Researcher: The target is a ribonuclease from Rhizobiaceae: MKTRAMMHLMRLAAVALGLANAPLAAAQESSASEGETGGGRTEYVLAVSWQPGFCETWPDRKECIGQTAERFDATNFSLHGLWPLKKSYCGVEADLKARDRKGDWLELPEVDMGDETAKRLLVAMPGVKSGLDRHQWLRNGTCQTANAEDYFALQLRLLDELNRSAVRALFADAIGKELDEKQIKQAFDQGFGAGAGDRVRMRCQSVNGRDVITGLTIGLSGDLSGKAELADLIQAAGPTEFKCAKGIADAAGRG

The starting nanobody, numbered sequentially along its chain, is: QVQLQESGGGLVQAGGSLRLSCAASGRSSSMNGMGWFRQAPGKEREFVAAIAWIGGITNYADSVKGRFTISRDNAKNTVYLQMNSLKPEDTAVYYCAAGLLYWGELYAAYWGQGTQVTVSS

The predicted pose of the binder on its target:
């Protein structure tokens, strides 16, 4: 019996983070609130990549080969994952968890999701080429939603809101240039309301003497089960330390 | 099949230093990095530090930043962990690991046998 061809080709509820023995906090970078205050608490983290910067750190990874200025990920944020805080591998059998922790994510079971969602995910999450979807589903999605379709469809909607916002415009206008904490927080506040920038952490990496932005994590709280709007989820979360104070919004390619 | 051989563990007084080494034998095209994990008695194994083979990219657990330095010698297929300002809470079996270094995490497909580090007060 044929499952939908796109779902088979796109693969996989990925589950996540292989460590032979990952402590909950150490296995994934802790989200929006270091030390977790309690009230107005972050419950989930949306992790998005700036793929040109990420690909500077790993140019030979499958999703980084052939990156051009015309690709979606050259001027838009891409999905990395949606992480429930302090939960992982919910209902996942021990041998699948161990396989995920080894990092051969293309060897994980394909993710079962609808053809339209799978098609959109291939564009919005370049890491699908390396099994990132399989990894994220197993480790994180299993603790978030009843099925992989809902998990990735939610992320695609939230990413679309981010990419239609002042935050994406700021990055796209600053390609090749440095951005700092003030600029990024202000763009979040413009796009998602006053204080939104306080829920954001920036990820940077030093590559050949340049600090490049590899992504952002966005603290969220609230009900993820429906048509949750990104602004409401951000506003419900608690504040966090921004971390990386500045970095370059890199261009596609390594020419 | 990749084999990892640790060395350099031992007993040291608090505030002291140790240098761990891990030599890799064999090859795998799926590996882009190596690193260290540790496991204290009665606790879960935890990430310590990792280094990519190319690009000089390193990651450290918050608990060791500023005190530990990971480095590599690609000609010898060896990584080193220089551990300074050691504290009793650094006492653990330290495991070398190799695998996929991705978004600051080392997904370890290969493990060494472990070397004991004991920090006395």
């Amino acid at each position: 019996m044929k499952t939908r061809a796109m779902m088979h080709l796109m693969r996989l509820a990925a589950v996540a983070l292989g460590l032979a023995n990952a402590p909950l906090a150490a296995a994934q970078e802790s989200s929006a609130s270091e030390g977790e205050t309690g009230g107005g608490r972050t419950e989930y983290v949306l992790a998005v990549s700036w793929q040109p910067g990420f690909c500077e750190t790993w140019p030979d990874r499958k999703e980084c080969i052939g990156q051009t200025a015309e690709r979606f990920d050259a001027t838009n944020f891409s999905l990395h994952g949606l992480w429930p805080l302090k939960k992982s591998y919910c209902g996942v059998e021990a041998d699948l968890k161990a396989r995920d922790r080894k990092g051969d994510w293309l060897e994980l079971p394909e993710v079962d999701m609808g053809d339209e969602t799978a098609k959109r995910l291939l564009v919005a999450m370049p890491g699908v080429k390396s099994g990132l979807d399989r990894h994220q589903w197993l480790r994180n999605g299993t603790c978030q939603t009843a099925n992989a379709e809902d998990y990735f469809a939610l992320q695609l909607r939230l990413l679309d809101e981010l990419n239609r916002s002042a935050v994406r415009a700021l990055f796209a206008d600053a390609i090749g240039k440095e951005l700092d904490e003030k600029q990024i927080k202000q763009a979040f506040d413009q796009g998602f309301g006053a204080g939104a920038g306080d829920r954001v952490r920036m990820r940077c990496q030093s590559v050949n003497g340049r600090d490049v932005i590899t992504g952002l994590t966005i603290g969220l709280s609230g009900d993820l089960s429906g048509k949750a709007e990104l602004a409401d989820l951000i506003q419900a979360a608690g504040p966090t330390e921004f971390k990386c104070a500045k970095g370059i919004a890199d261009a596609a390619g390594r020419g | 099949q990749v084999q990892l051989q640790e060395s350099g563990g031992g007993l040291v007084q608090a505030g002291g230093s140790l240098r761990l080494s891990c030599a890799a034998s064999g090859r795998s095209s799926s590996m882009n990095g190596m690193g260290w994990f540790r496991q204290a008695p009665g606790k879960e194994r935890e990430f310590v530090a990792a280094i990519a083979w190319i690009g000089g990219i390193t990651n450290y657990a918050d608990s060791v930043k500023g005190r530990f330095t990971i480095s590599r010698d690609n000609a010898k297929n060896t990584v080193y962990l220089q551990m300074n300002s050691l504290k009793p809470e650094d006492t653990a079996v330290y495991y070398c690991a190799a695998g996929l270094l991705y978004w600051g995490e080392l997904y370890a497909a290969y493990w060494g046998q472990g070397t004991q580090v004991t920090v006395s007060s």

Modeller: The structures and binding effects here, however plausible, are computed rather than measured.

Researcher: Binder Leu101 grazes target Trp58, while binder Tyr107 lies against target Arg101, Gly103 and Trp105 and hydrogen-bonds to His135. Can L101N with Y107R be regarded as beneficial?

Modeller: No, it is predicted to be very detrimental. No reliable binding arrangement emerges, perhaps because polar side chains replace two packing surfaces.

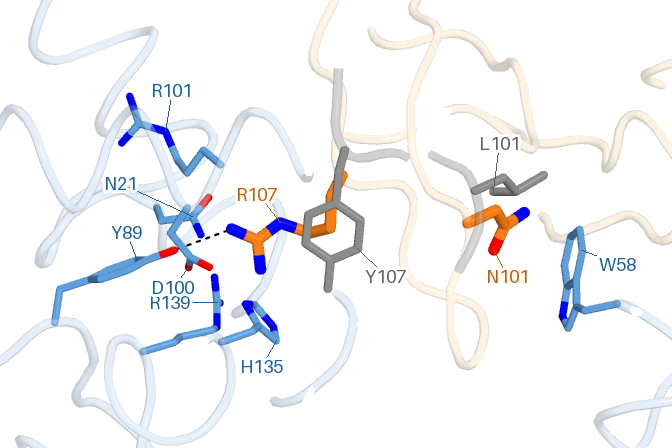
Y107R and L101N are shown with old side chains gray, new ones orange, and target residues, including Trp58 and His135, blue. These views use one predicted model apiece and draw its polar contacts as dashes; the text follows the consensus of the predictions, so the two can differ.

Researcher: Binder Leu100 touches target Trp58, Gly103 and Trp105; binder Tyr102 sits among target Phe54, Trp58, Arg61, His80, Trp105 and Leu132. Which binds more tightly, the template or the L100G, Y102H variant?

Modeller: The template, by a wide predicted margin. The variant cannot be placed confidently, and its smaller side chains may underfill this aromatic patch.

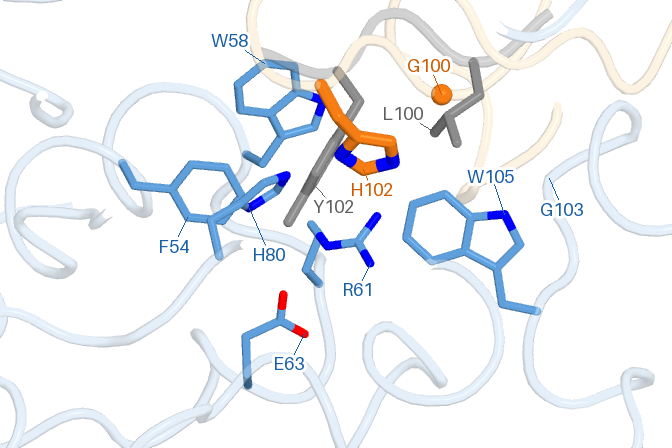
Y102H and L100G appear with target Phe54, Trp58 and Trp105.

Researcher: Binder Trp103 nestles among target Ala47, Val48, Ser49, Phe54, His80, Trp83, Arg203 and Thr217. Will the target be bound less tightly after W103K plus L100S, which removes the leucine on target Trp105?

Modeller: Yes, far less tightly in the prediction, with no dependable pose. Burying lysine's charge in a largely nonpolar pocket is probably costly, though serine may contribute.

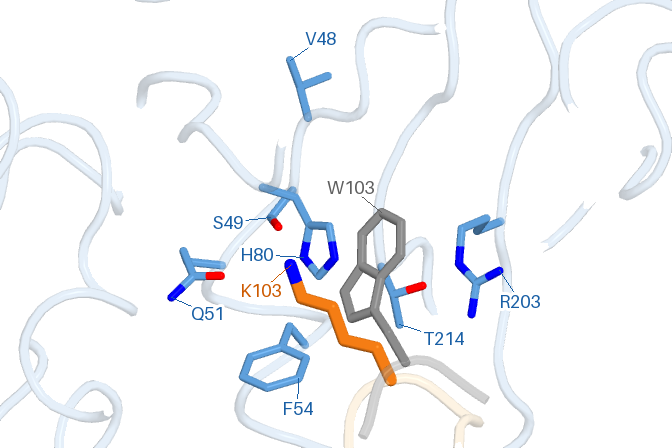
W103K is overlaid on the template's pose near target Val48, Phe54 and His80.

Researcher: Y102W enlarges the ring beside target Phe54, and G104E replaces a glycine brushing target Arg203. Variant and template bind about equally: true or false?

Modeller: False; modelled binding is much worse, and the geometry is uncertain. Either larger residue could crowd the CDR3 loop's fit.

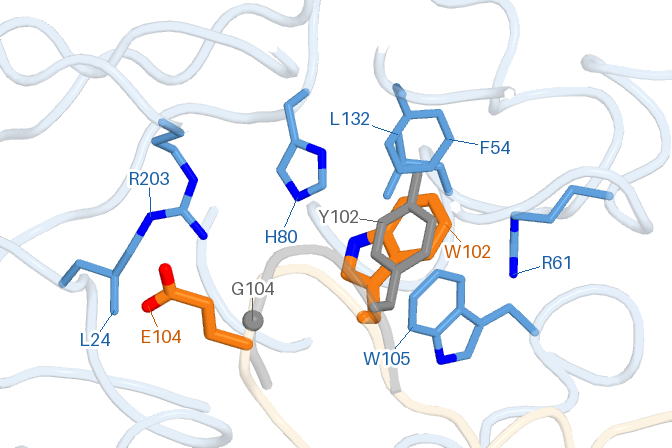
Y102W and G104E appear with target Phe54, His80 and Arg203.

Researcher: Binder Gly55 has no steady contact, and binder Tyr107 hydrogen-bonds to target His135. Is G55R with Y107F beneficial?

Modeller: Yes, predicted binding improves, and this becomes the template. Binder Arg55 forms a salt bridge with target Glu56 and hydrogen-bonds to its backbone. The phenylalanine keeps tyrosine's packing partners, suggesting the hydroxyl is dispensable. The binder shifts, taking its Leu100 and Tyr102 off target Trp58, and neither change can be credited alone.

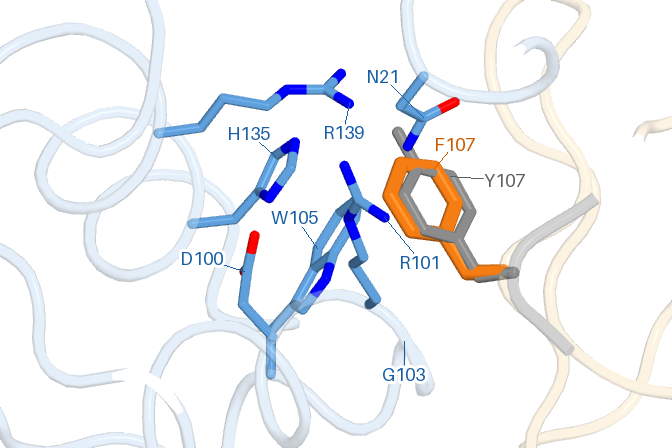
Y107F appears with target Arg101, Trp105 and His135.

Researcher: Binder Asn32 and Ile54 rest on target Trp58 and Pro59, respectively. Which binds more tightly, the template or the N32T, I54T variant?

Modeller: Neither; they are computed to be equivalent, so the template stays. Both contacts fade as the binder moves, suggesting neither is crucial.

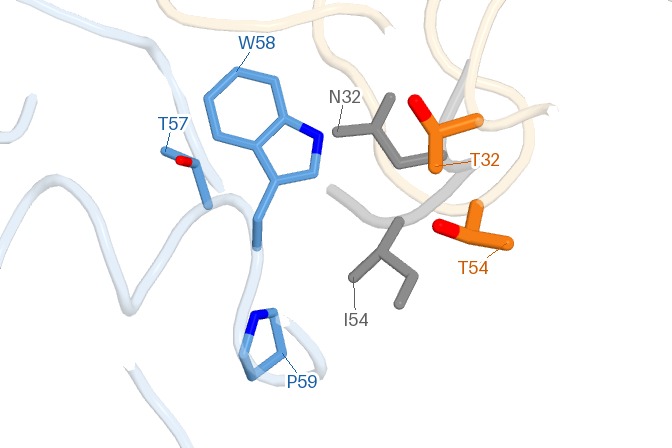
N32T and I54T appear with target Thr57, Trp58 and Pro59.

Researcher: Binder Ile57 touches target Thr57 and Gln205. Will binding be weaker after I57N plus N32L, beside target Trp58?

Modeller: Yes, it is predicted to weaken. Binder Asn57 keeps only target Gln205, and binder Leu32 merely brushes target Arg61. Lost packing may outweigh the contact binder Trp103 gains with target Ser49.

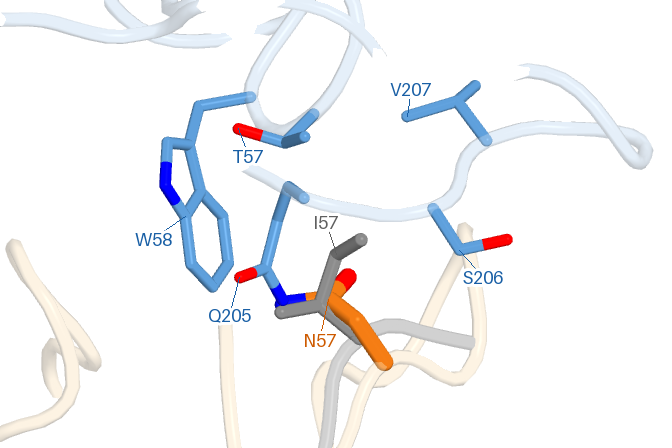
I57N appears with target Thr57 and Gln205.

Researcher: N32D and L100R replace residues lying on target Trp58 and Trp105, respectively. Binding stays about equal: true or false?

Modeller: False; the variant is predicted to bind better and becomes the template. Both contacts survive, binder Asp32 forms a salt bridge with target Arg61, and binder Arg100 hydrogen-bonds to the backbones of target Gly103 and Ser130. The new arginine also approaches target Arg61, a repulsion the aspartate may offset. In the shifted pose, binder residues 101 to 103 gain hydrogen bonds, while binder Arg55 loses its salt bridge.

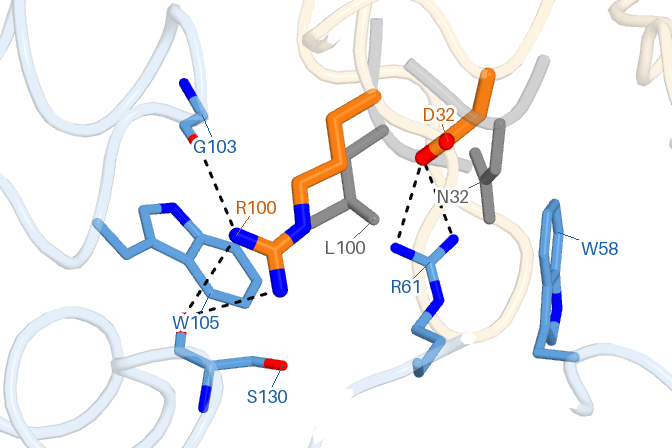
L100R and N32D appear with target Trp58, Arg61 and Ser130.

Researcher: Binder Trp103 fills the pocket by target His80, and binder Glu105 pairs with target Arg139. Is W103M with E105W beneficial?

Modeller: No, it is predicted to be highly detrimental, leaving no convincing complex. Losing the pocket's large ring, the salt bridge or both could explain that.

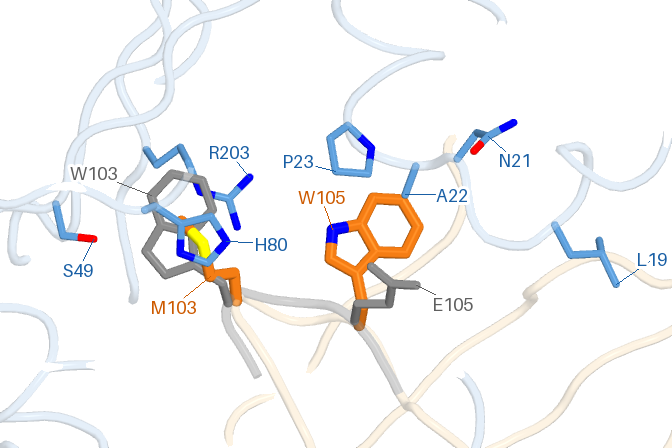
W103M and E105W are overlaid on the template's pose near target Asn21, His80 and Arg203.

Researcher: Binder Arg55 touches target Pro59 and hydrogen-bonds to Glu56's backbone; binder Ala108 shares a backbone hydrogen bond with target Arg101. Which binds more tightly, the template or the R55H, A108F variant?

Modeller: Predictions strongly favor the template. The variant has no trustworthy pose; histidine may lack reach, or phenylalanine may force the backbones apart.

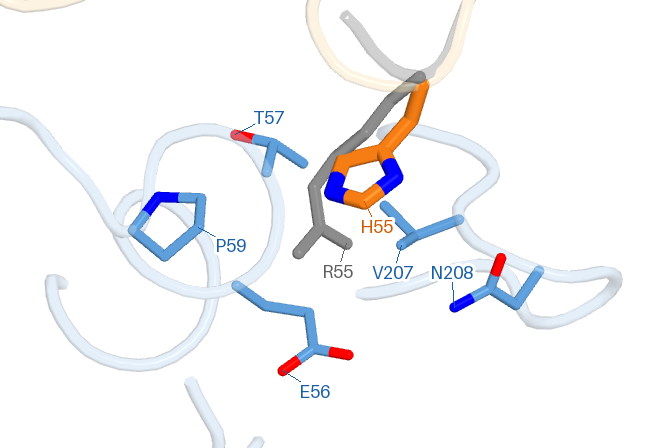
R55H is overlaid on the template's pose near target Glu56 and Pro59.

Researcher: Binder Ala52 meets target Trp58, and binder Phe107 contacts target Arg101, Gly103, Trp105, His135 and Arg139. Will A52V with F107E loosen binding?

Modeller: Yes, greatly, according to the prediction, which finds no settled arrangement. Despite the nearby arginines, glutamate probably cannot replace the ring's packing, and valine may add crowding.

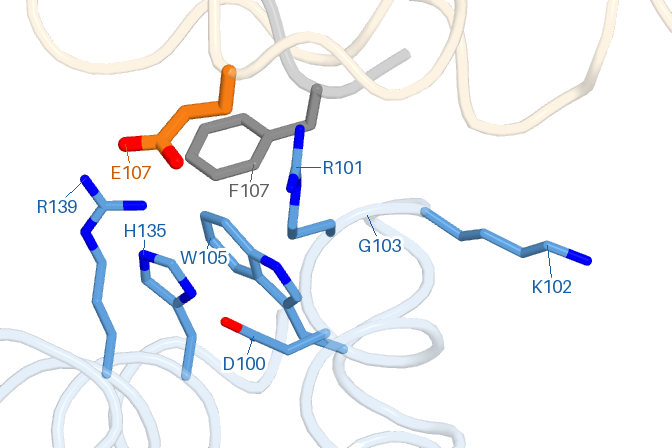
F107E appears with target Arg101, His135 and Arg139.

Researcher: Binder Ser30 skims target Asp104, and binder Ala52 rests on target Trp58. The S30W, A52G variant matches the template: true or false?

Modeller: False; computed binding is better, making this the template. Binder Trp30 lies against target Gly103 and hydrogen-bonds to Asp104, while the glycine only grazes target Trp58. The binder resettles, losing two hydrogen bonds and one packing contact elsewhere, but its Trp103 gains target Val48 and Gly215. Added surface and extra room may both help.

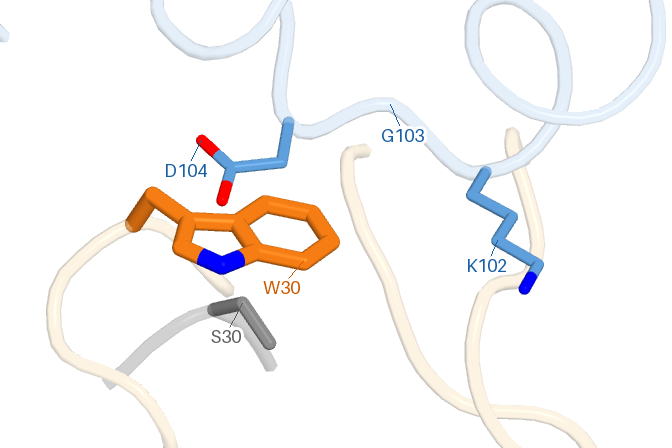
S30W appears with target Lys102, Gly103 and Asp104.

Researcher: Binder Tyr102 contacts target Phe54, Arg61, His80, Trp105 and Leu132; binder Ala109 touches target Lys102. Is Y102M with A109G beneficial?

Modeller: No, it is predicted to be inconsequential and is not kept. The pose moves and sheds some packing, but methionine retains target Phe54, His80 and Trp105, and glycine makes a backbone hydrogen bond with target Lys102. A flexible hydrophobic chain can apparently stand in for the ring here.

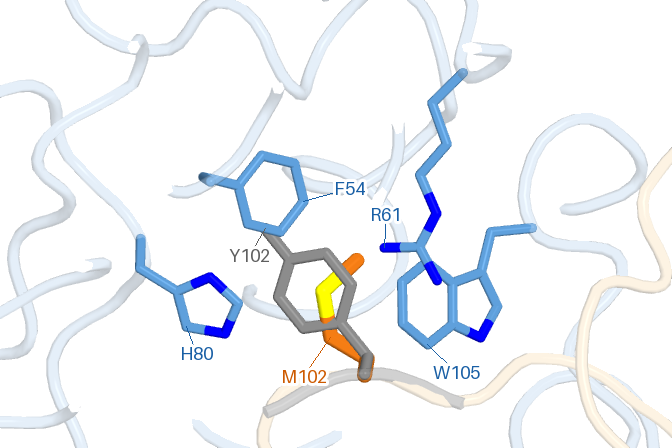
Y102M appears near target Phe54, His80 and Trp105, with the template overlaid on the new pose.

Researcher: Binder Asp32 contacts target Trp58 and Arg61; binder Arg55 contacts target Glu56, Thr57 and Pro59. Which binds more tightly, the template or the D32W, R55M variant?

Modeller: The template is expected to, by far. No credible pose emerges, possibly because the replacements cannot supply aspartate's salt bridge or arginine's hydrogen bond.

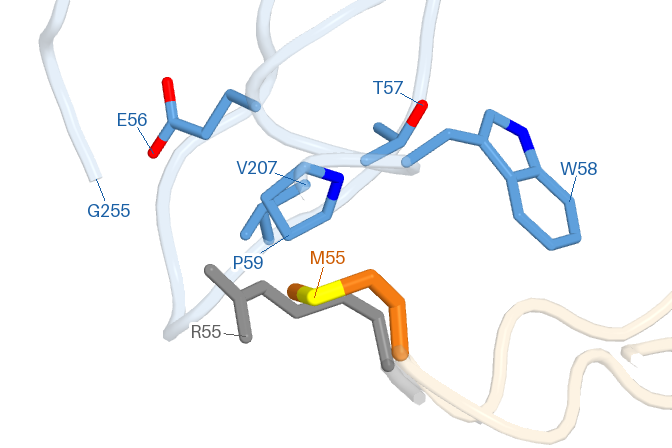
R55M is overlaid on the template's pose near target Glu56, Thr57 and Pro59.

Researcher: R55N shortens the side chain reaching target Glu56, and Y102G removes the ring against target Phe54 and His80. Will binding be less tight?

Modeller: Yes, a large loss is predicted. In a shifted pose, binder Asn55 touches target Trp58 and hydrogen-bonds to Thr57's backbone, but binder Gly102 only skims target Arg203, and binder Trp103 loses target Phe54. The emptied aromatic patch seems a likely contributor.

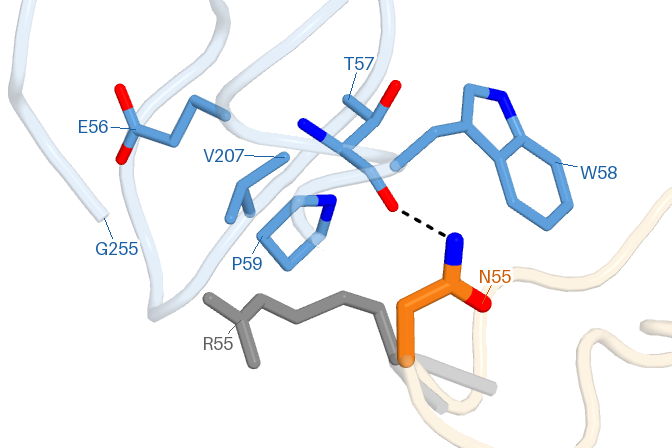
R55N appears with target Glu56, Thr57 and Trp58.

Researcher: Binder Trp30 covers target Gly103 and Asp104, and binder Gly52 hardly reaches target Trp58. W30T with G52M leaves binding about equal: true or false?

Modeller: False; modelled binding is worse. Threonine makes no lasting contact, while methionine presses on target Trp58 and the binder moves, trading contacts elsewhere. The gains, including a salt bridge from binder Asp62 to target Lys243, apparently cannot repay the lost packing.

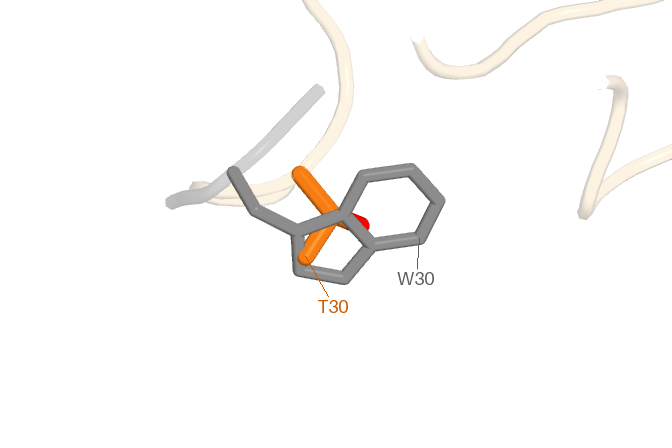
W30T is shown with the template overlaid on the new pose and no target residue close enough to draw.

Researcher: Binder Ile57 touches target Thr57 and Gln205, and binder Ala108 hydrogen-bonds to target Arg101's backbone. Is I57P with A108G beneficial?

Modeller: No, it makes no clear predicted difference, so the template stands. Proline keeps both contacts and adds target Trp58, perhaps balancing the hydrogen bond lost with glycine.

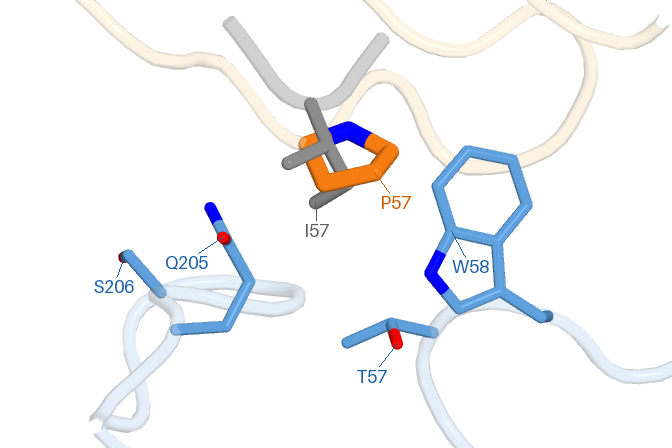
I57P appears with target Thr57, Trp58 and Gln205.

Researcher: Which design is best overall?

Modeller: The one carrying S30W, N32D, A52G, G55R, L100R and Y107F, predicted to bind far better than the start, with a confidently modelled interface: QVQLQESGGGLVQAGGSLRLSCAASGRSSWMDGMGWFRQAPGKEREFVAAIGWIRGITNYADSVKGRFTISRDNAKNTVYLQMNSLKPEDTAVYYCAAGRLYWGELFAAYWGQGTQVTVSS

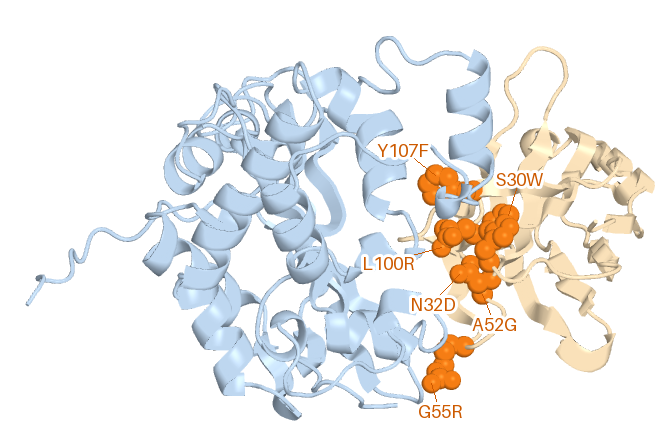
The final complex shows the target in pale blue and the binder in pale orange, with changed side chains as orange spheres.

Researcher: What does this target want from a binder?

Modeller: The predictions favor a hydrophobic CDR3 core: tryptophan at binder position 103 in the pocket, tyrosine or methionine at 102, and an aromatic ring at 107. Around it, they favor a long side chain such as arginine at 100, aspartate at 32 facing target Arg61, and glutamate at 105 facing target Arg139. At the edges, the preferred designs have tryptophan at binder position 30, arginine at 55 and nonpolar packing at 57, with 52, 104 and 108 kept small.

They disfavor charge at binder positions 103 and 107, very short side chains at 100 and 102, and bulky hydrophobic ones at 32. Because the changes all come in pairs, each single-position preference remains an inference.